A nanobody against a Lactococcus DUF3850 protein

The target, a DUF3850 domain-containing protein from Lactococcus: MKTHELKLDVKYFDEVKNGTKNFEIRKNDRDFKVGDILILKAFMPGLKTFVKWGEIINPLNDYRMSHNYMSCAEKEADTIKVKIVEIMSWDQLSEPDDEKSMFSFETVNSQIQQVLKDYFKADRLPKGFAILGIEVVK

The starting binder, a nanobody: QVQLVESGGGLVQSGDSLRLSCTASGRNFKYSTMGWYRQAPGKRRELVADIDEDGSTYYADSVKGRFTISRDNTKDTVYLQMNSLKPEDTAVYYCNAYDTLISEEYWGKGTQVTVSS

Structure prediction before any mutation:
């Protein structure tokens, strides 16, 4: 069992935390295995900085407290700990369907197909990629 | 498969304008934060400007008010309009894409911009 530290765009944090996004598509350059742990670190790609959730007092708004993601060191970033519960590799797209797979469930399959069609402009996962079914570790 | 190809660099005089283009292929880059970086000889690569998926922009202080970043997602192209060029703007300019969906980063090979006094 390995632990992998990965960046996650902070805009996806809530969906992963609440389970509405229960898969990740990643280049499989780390030999991901079922049972491995992912530490997903909050990241803002535009400024290339790690972030954490914080309270901000805005003096122009006359002492109203607000909350926002604030840049921070990598070790201080907000994280989500998830476990890999299932993997579908690009080379497994020719394998027989497994009705017990989370990837066969209609909602998950529909989301994956949308990403393939819209983002990858393809009807199957590109070479070297994998789909990681994930569960939040409490 | 993923390619970023810059164009529009060249030699110009101080005060001139140039427009850089970066055309991306192999993915739908509407899911990417796109940016321009530059590196002058003997200096570190620095962010010039970026534009996120929603069109929000950021500019380095040294170029603010002179440079404008924009994107055309129907062409998978990001632009950098560079006005009022100075000799200090001389550098190799690199296109960058950060794909937020799968957390992958891509770089172009760069295009030279040279501003003579």
């Amino acid at each position: 069992m390995k632990t992998h530290e990965l960046k996650l765009d902070v805009k996806y944090f809530d969906e992963v935390k609440n389970g509405t996004k229960n898969f990740e598509i990643r280049k499989n350059d780390r030999d991901f295995k079922v049972g491995d742990i992912l530490i997903l670190k909050a990241f803002m790609p535009g400024l290339k900085t790690f972030v954490k959730w914080g309270e901000i007092i805005n003096p122009l708004n006359d002492y109203r407290m607000s909350h926002n993601y604030m840049s921070c060191a990598e070790k201080e970033a907000d994280t989500i700990k998830v476990k890999i519960v299932e993997i579908m590799s690009w080379d497994q797209l020719s394998e027989p369907d497994d009705e017990k797979s989370m990837f066969s469930f209609e909602t998950v399959n529909s989301q994956i197909q949308q990403v393939l069609k819209d983002y990858f402009k393809a009807d199957r996962l590109p070479k070297g990629f994998a789909i990681l079914g994930i569960e939040v570790v409490k | 498969q993923v390619q970023l190809v810059e164009s529009g660099g060249g030699l110009v005089q101080s005060g001139d304008s140039l427009r850089l283009s970066c055309t991306a292929s192999g993915r739908n880059f509407k899911y990417s934060t796109m940016g321009w970086y530059r590196q002058a000889p003997g200096k570190r690569r620095e962010l010039v400007a970026d534009i996120d998926e929603d069109g929000s922009t950021y500019y380095a202080d040294s170029v603010k008010g002179r440079f404008t970043i924009s994107r055309d997602n129907t062409k998978d192209t990001v632009y950098l309009q560079m006005n009022s060029l100075k000799p200090e703007d001389t550098a190799v300019y690199y296109c960058n894409a950060y794909d937020t969906l799968i957390s992958e980063e891509y770089w172009g090979k760069g295009t030279q911009v040279t501003v003579s006094s």

The site combines a helical stretch of the target (V115, D118, Y119, F120), strand residues such as I25 and F129, and a loop running from P45 to L47. The binder's CDR1 lies along the helix, CDR2 meets the loop, and CDR3 reaches all three regions. Numbering is sequential along each chain and follows no antibody scheme. All structures and outcomes here are computed, and none has been checked by experiment. Each round mutates the best binder so far, called the incumbent, and is judged against it.

The first round makes D50L in CDR2, where the aspartate rests against target G46. With this mutation, predicted affinity rises, and the variant becomes the incumbent. The leucine keeps G46 and also reaches the target's L47 and Y63, while binder D52 gains a salt bridge with target R64, though some CDR3 contacts lapse. A hydrocarbon side chain probably suits this largely nonpolar patch better than a carboxylate, which is costly to strip of water.

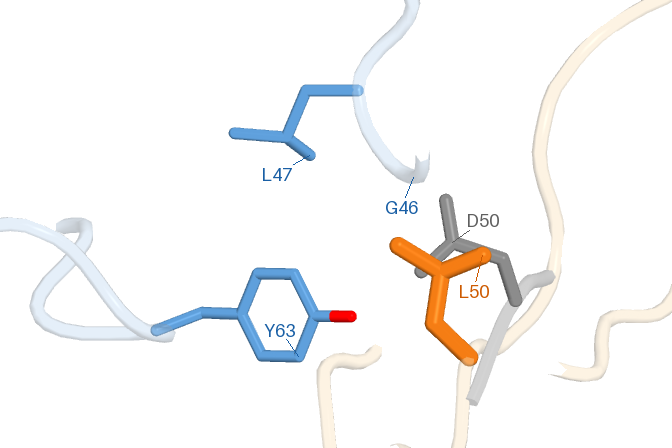
D50L beside target G46, L47 and Y63, with the old side chain gray, the new one orange and the target's residues blue. Only one of the repeated predictions is pictured each time, with dashes for its possible hydrogen bonds; the text goes by what most predictions agree on, which may be fewer bonds.

The next round combines E53D, D99N and I102V. Binder E53 forms a salt bridge with target K11, D99 hydrogen-bonds to and lies against target Y119, and I102 nestles among target I25, Y119 and F129. The change helps predicted binding, and all three mutations are kept. D53 only grazes K11, N99 stays against Y119 without the hydrogen bond, and V102 touches I25, Y119 and F120. Valine preserves the hydrophobic character of that contact, but the gain cannot be assigned to any one mutation.

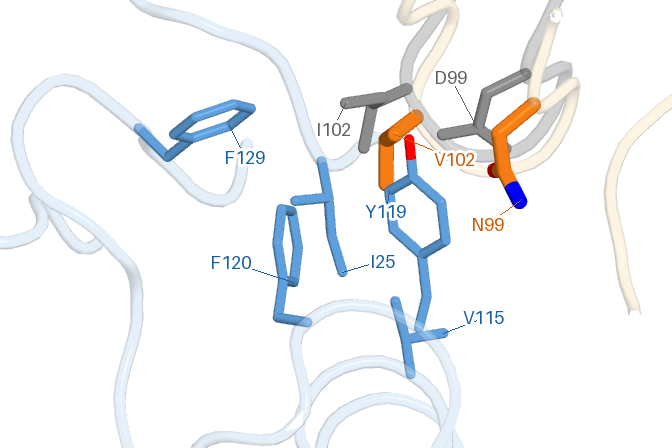
I102V and D99N with target I25, V115, Y119, F120 and F129.

R27Y alters a CDR1 arginine that lies across target Y119 and F120 and hydrogen-bonds through its backbone to K121. Due to this mutation, the modelled interaction is severely undermined. No reliable pose emerges, so the cause is uncertain. A rigid ring may be unable to follow the aromatic surface as a long, flexible arginine does.

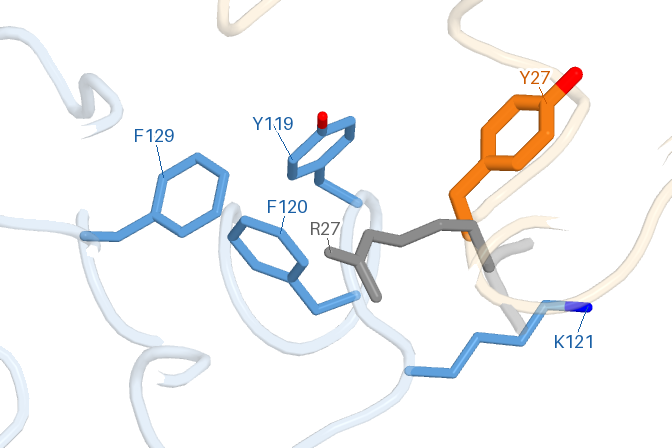
R27Y with target Y119, F120, K121 and F129.

In CDR3, N99R replaces the asparagine lying against target Y119. When evaluated, it hurts predicted binding badly. The complex cannot be modelled with confidence, leaving no contacts to interpret. Since aspartate and asparagine are both accommodated here, arginine may simply be too large.

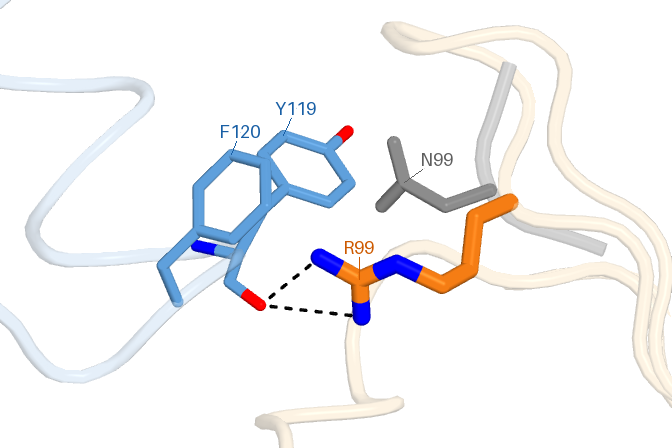
N99R with target Y119 and F120.

S32F changes a CDR1 serine that only brushes target Y119. If it is applied, binding is expected to go down sharply. Again there is no trustworthy pose. A residue with little target contact can still have little room around it, and a phenyl ring might crowd the binder's own loops.

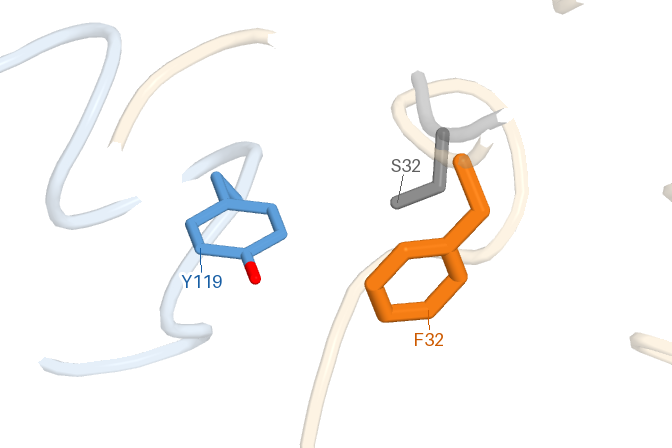
S32F beside target Y119.

R27N returns to the arginine that spans target Y119 and F120. If we introduce it, we see much looser predicted binding. The asparagine touches Y119 and hydrogen-bonds to it, but F120 and the backbone bond to K121 are lost, as are some CDR2 contacts. Together with R27Y, this suggests that the position needs arginine's combination of reach and flexibility, and perhaps its charge.

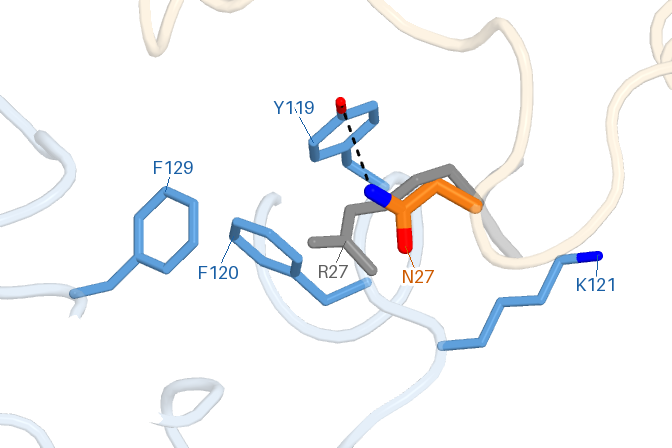
R27N with target Y119, F120, K121 and F129.

K30A shortens a CDR1 lysine that began in a salt bridge with target D118 but has no persistent contact in the incumbent. Through this mutation, predicted affinity rises, and it is carried forward. The alanine settles against D118 and Y119, while binder Y31 gains target V115 and binder V102 gains target F129. A methyl group plausibly lets the loop sit snugly on the helix where a mobile lysine contributed little.

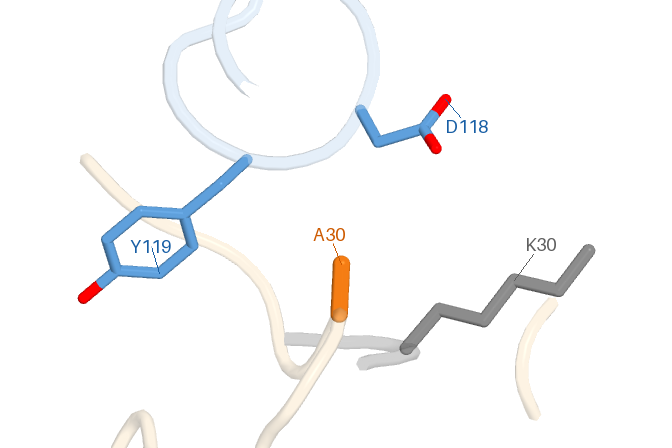
K30A with target D118 and Y119.

Nearby, N28G removes a side chain that rests on target Y119 and hydrogen-bonds to the backbone of D118 and Y119. The change greatly hurts predicted binding. Glycine scarcely reaches Y119, binder A30 slips off that residue, and binder V102 loses target F129, although framework D76 forms a salt bridge with target K121. With the rest of the loop unchanged, nothing seems to make up for the asparagine's bonds.

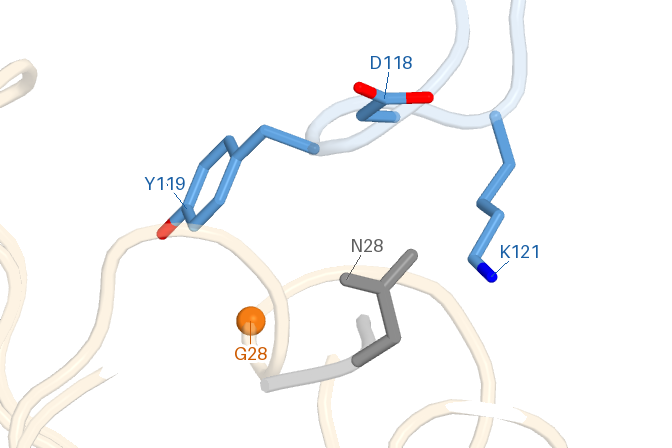
N28G with target D118, Y119 and K121.

The following round pairs L50V with S103R. Binder L50 touches target G46 and Y63, and S103 lies against target R26. Due to the pair, the computed interaction is much weakened. Valine retains G46 but falls short of Y63. The arginine gains a salt bridge with target E24 and a hydrogen bond to the backbone of target K7, yet it also approaches the positive R26. Lost packing or charge repulsion could each outweigh the new bonds.

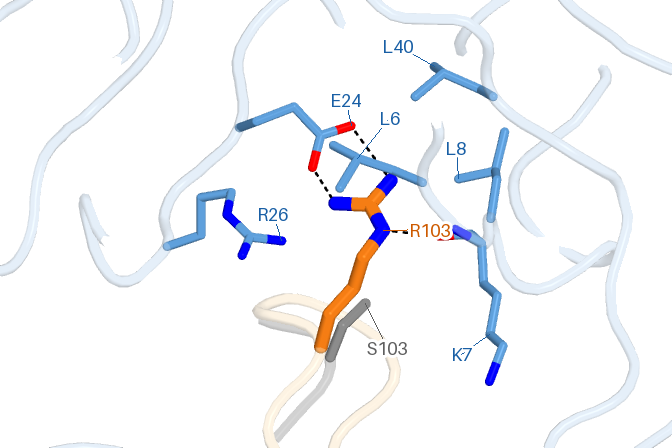
S103R with target L6, K7, L8, E24, R26 and L40.

Y31G and L101G are tried together. Binder Y31 covers target V115, D118 and Y119 and hydrogen-bonds to D118, while L101 leans on target Y12. On evaluation, the pair hurts predicted binding severely. Both glycines make only glancing contact, and binder A30 comes off the helix. Removing two large side chains probably leaves surface unfilled and loosens both loops, though their separate shares are unknown.

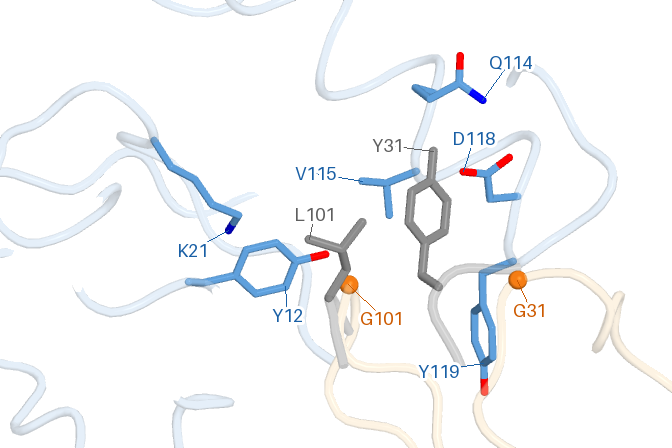
L101G and Y31G with target Y12, K21, Q114, V115, D118 and Y119.

Y31T with L50K changes the same tyrosine on the target helix and the leucine against target G46 and Y63. If both are applied, binding is predicted to drop steeply. No dependable pose is found. Threonine offers less surface than tyrosine, and lysine returns a charge to a patch where leucine improved on aspartate, so either could be responsible.

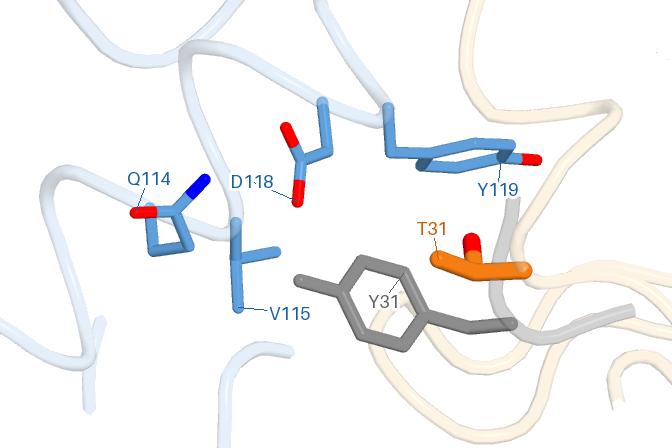
Y31T with target Q114, V115, D118 and Y119, the variant laid onto the earlier design's pose.

A30G takes away the methyl group that meets target D118 and Y119. If we introduce it, the model shows far looser binding. Glycine holds no lasting contact, and the contacts of binder Y31 with target V115 and binder V102 with target F129, both gained with alanine, disappear. As alanine beats both lysine and glycine, the position seems to want a small side chain that fills the gap and perhaps steadies the backbone.

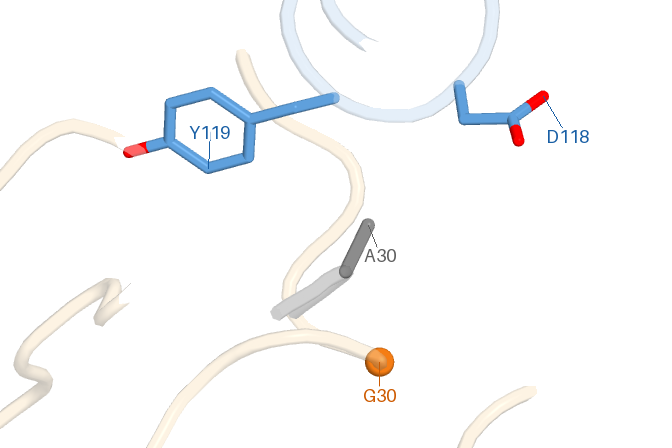
A30G with target D118 and Y119.

N28W puts an indole in place of the asparagine bonded to the backbone of target D118 and Y119. With this mutation, predicted affinity falls steeply. Tryptophan still lies on Y119 but makes neither hydrogen bond, and binder V102 loses target F120 and F129. The bulk may shift the binder enough to unseat CDR3 from that hydrophobic patch.

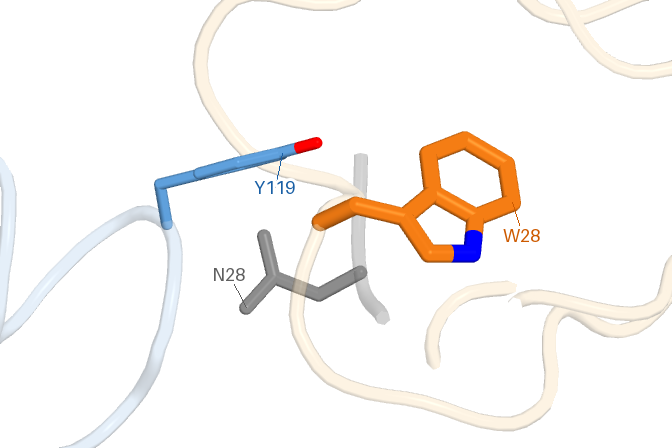
N28W beside target Y119, the old binder laid onto the new pose.

Another round combines T57N, N99F and Y106I. Binder T57 skims target Y63, N99 rests on target Y119, and Y106 only brushes Y119. The change does great harm to predicted binding. N57 remains marginal, F99 still meets Y119, and I106 has no regular contact, while CDR1 rearranges and binder A30 leaves the helix. A large residue at 99 is a suspect, given N99R, but these mutations are not separated.

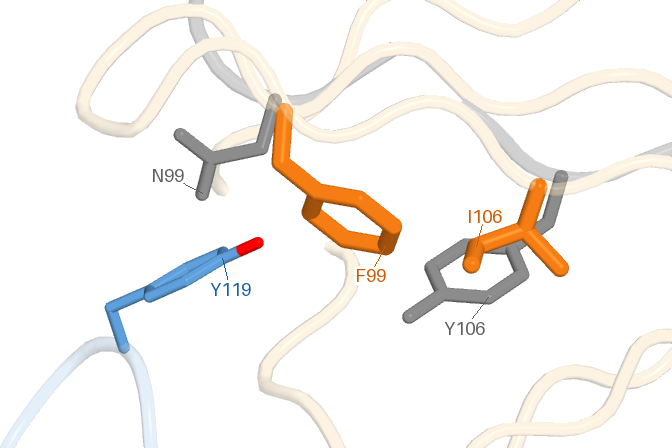
N99F and Y106I beside target Y119.

Y31F and Y98W exchange aromatics. Binder Y31 spans target V115, D118 and Y119, with a hydrogen bond to D118, and Y98 sits on target P45. Due to these mutations, the predicted interaction is heavily undermined. W98 keeps P45, but F31 retains only D118, without the bond, and binder A30 loses its hold. Either the missing hydroxyl or the larger indole could disturb the fit.

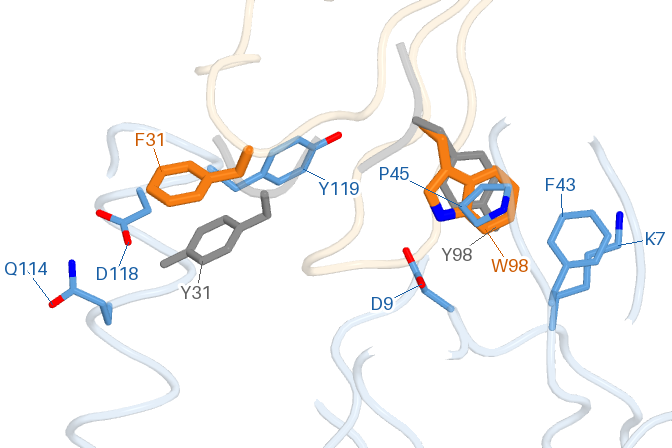
Y31F and Y98W with target K7, D9, F43, P45, Q114, D118 and Y119.

T57Q and T100P alter the threonine at the edge of target Y63 and the one that touches target D9, K11 and Y12 and hydrogen-bonds to Y12. When evaluated, the pair hurts predicted binding greatly. Q57 finds no stable partner, and proline keeps the same neighbors but not the hydrogen bond. That loss, or proline's constraint on CDR3, is a plausible cause, although an effect of T57Q cannot be excluded.

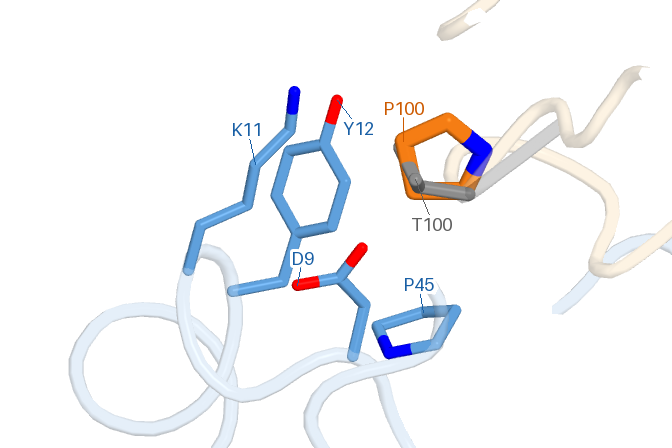
T100P with target D9, K11, Y12 and P45.

N28G is next combined with F29L. Binder N28 bonds to the backbone of target D118 and Y119, whereas F29 has no consistent target contact. If both are applied, binding is predicted to go up, and the variant becomes the incumbent. G28 forms a backbone-to-backbone hydrogen bond with Y119, and L29 just reaches D118. Binder Y31 trades D118 for target Q114, binder E104 gains Y119, and the salt bridge from binder D76 to target K121 appears. Since N28G alone fares far worse, F29L makes the difference in this setting, perhaps by letting the flexible loop repack. F29L alone is untested.

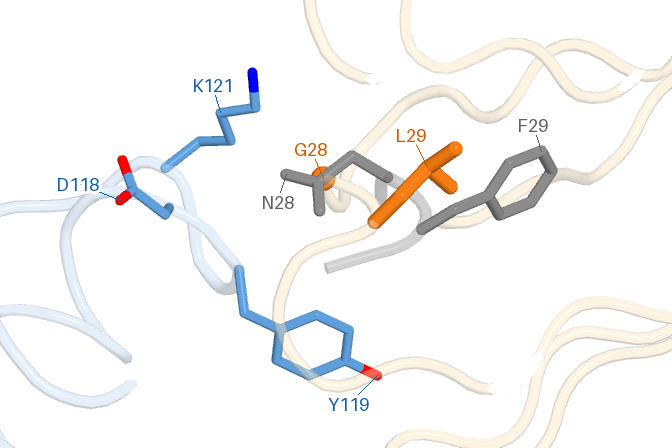
N28G and F29L with target D118, Y119 and K121.

This last variant is the best overall. It carries N28G, F29L, K30A, D50L, E53D, D99N and I102V, has a confidently modelled interface, and is predicted to bind far better than the starting nanobody.

Its sequence: QVQLVESGGGLVQSGDSLRLSCTASGRGLAYSTMGWYRQAPGKRRELVALIDDDGSTYYADSVKGRFTISRDNTKDTVYLQMNSLKPEDTAVYYCNAYNTLVSEEYWGKGTQVTVSS

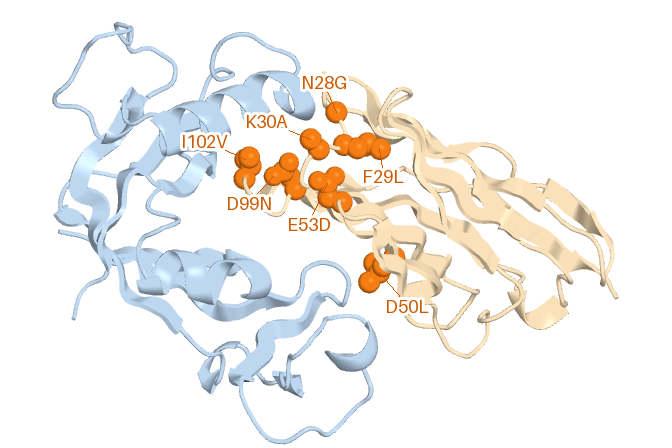
The whole final complex, with the target pale blue, the binder pale orange and the side chains that differ from the start as orange spheres.

The predictions favor a binder that closely surrounds target Y119 and the surface beside it. In CDR1, they favor a long arginine at 27 across Y119 and F120, alanine at 30 against D118, and a small residue at 32. Position 28 does well with a hydrogen bond to the target backbone, from asparagine or, when paired with L29, from glycine's own backbone. Tyrosine at 31 is the safest choice, although its replacements were all tested alongside other mutations.

In CDR3, the favored design has a compact polar residue at 99, threonine at 100 bonded to target Y12, and aliphatic residues at 101 and 102, the latter among target I25, Y119, F120 and F129. On the other flank, leucine at 50 suits the loop around target G46, while binder N96 and E105 supply polar partners for target K48. The predictions argue against bulky side chains at 28, 32 and 99, against charge at 50, and against glycine substitutions that remove a contact without a compensating change nearby.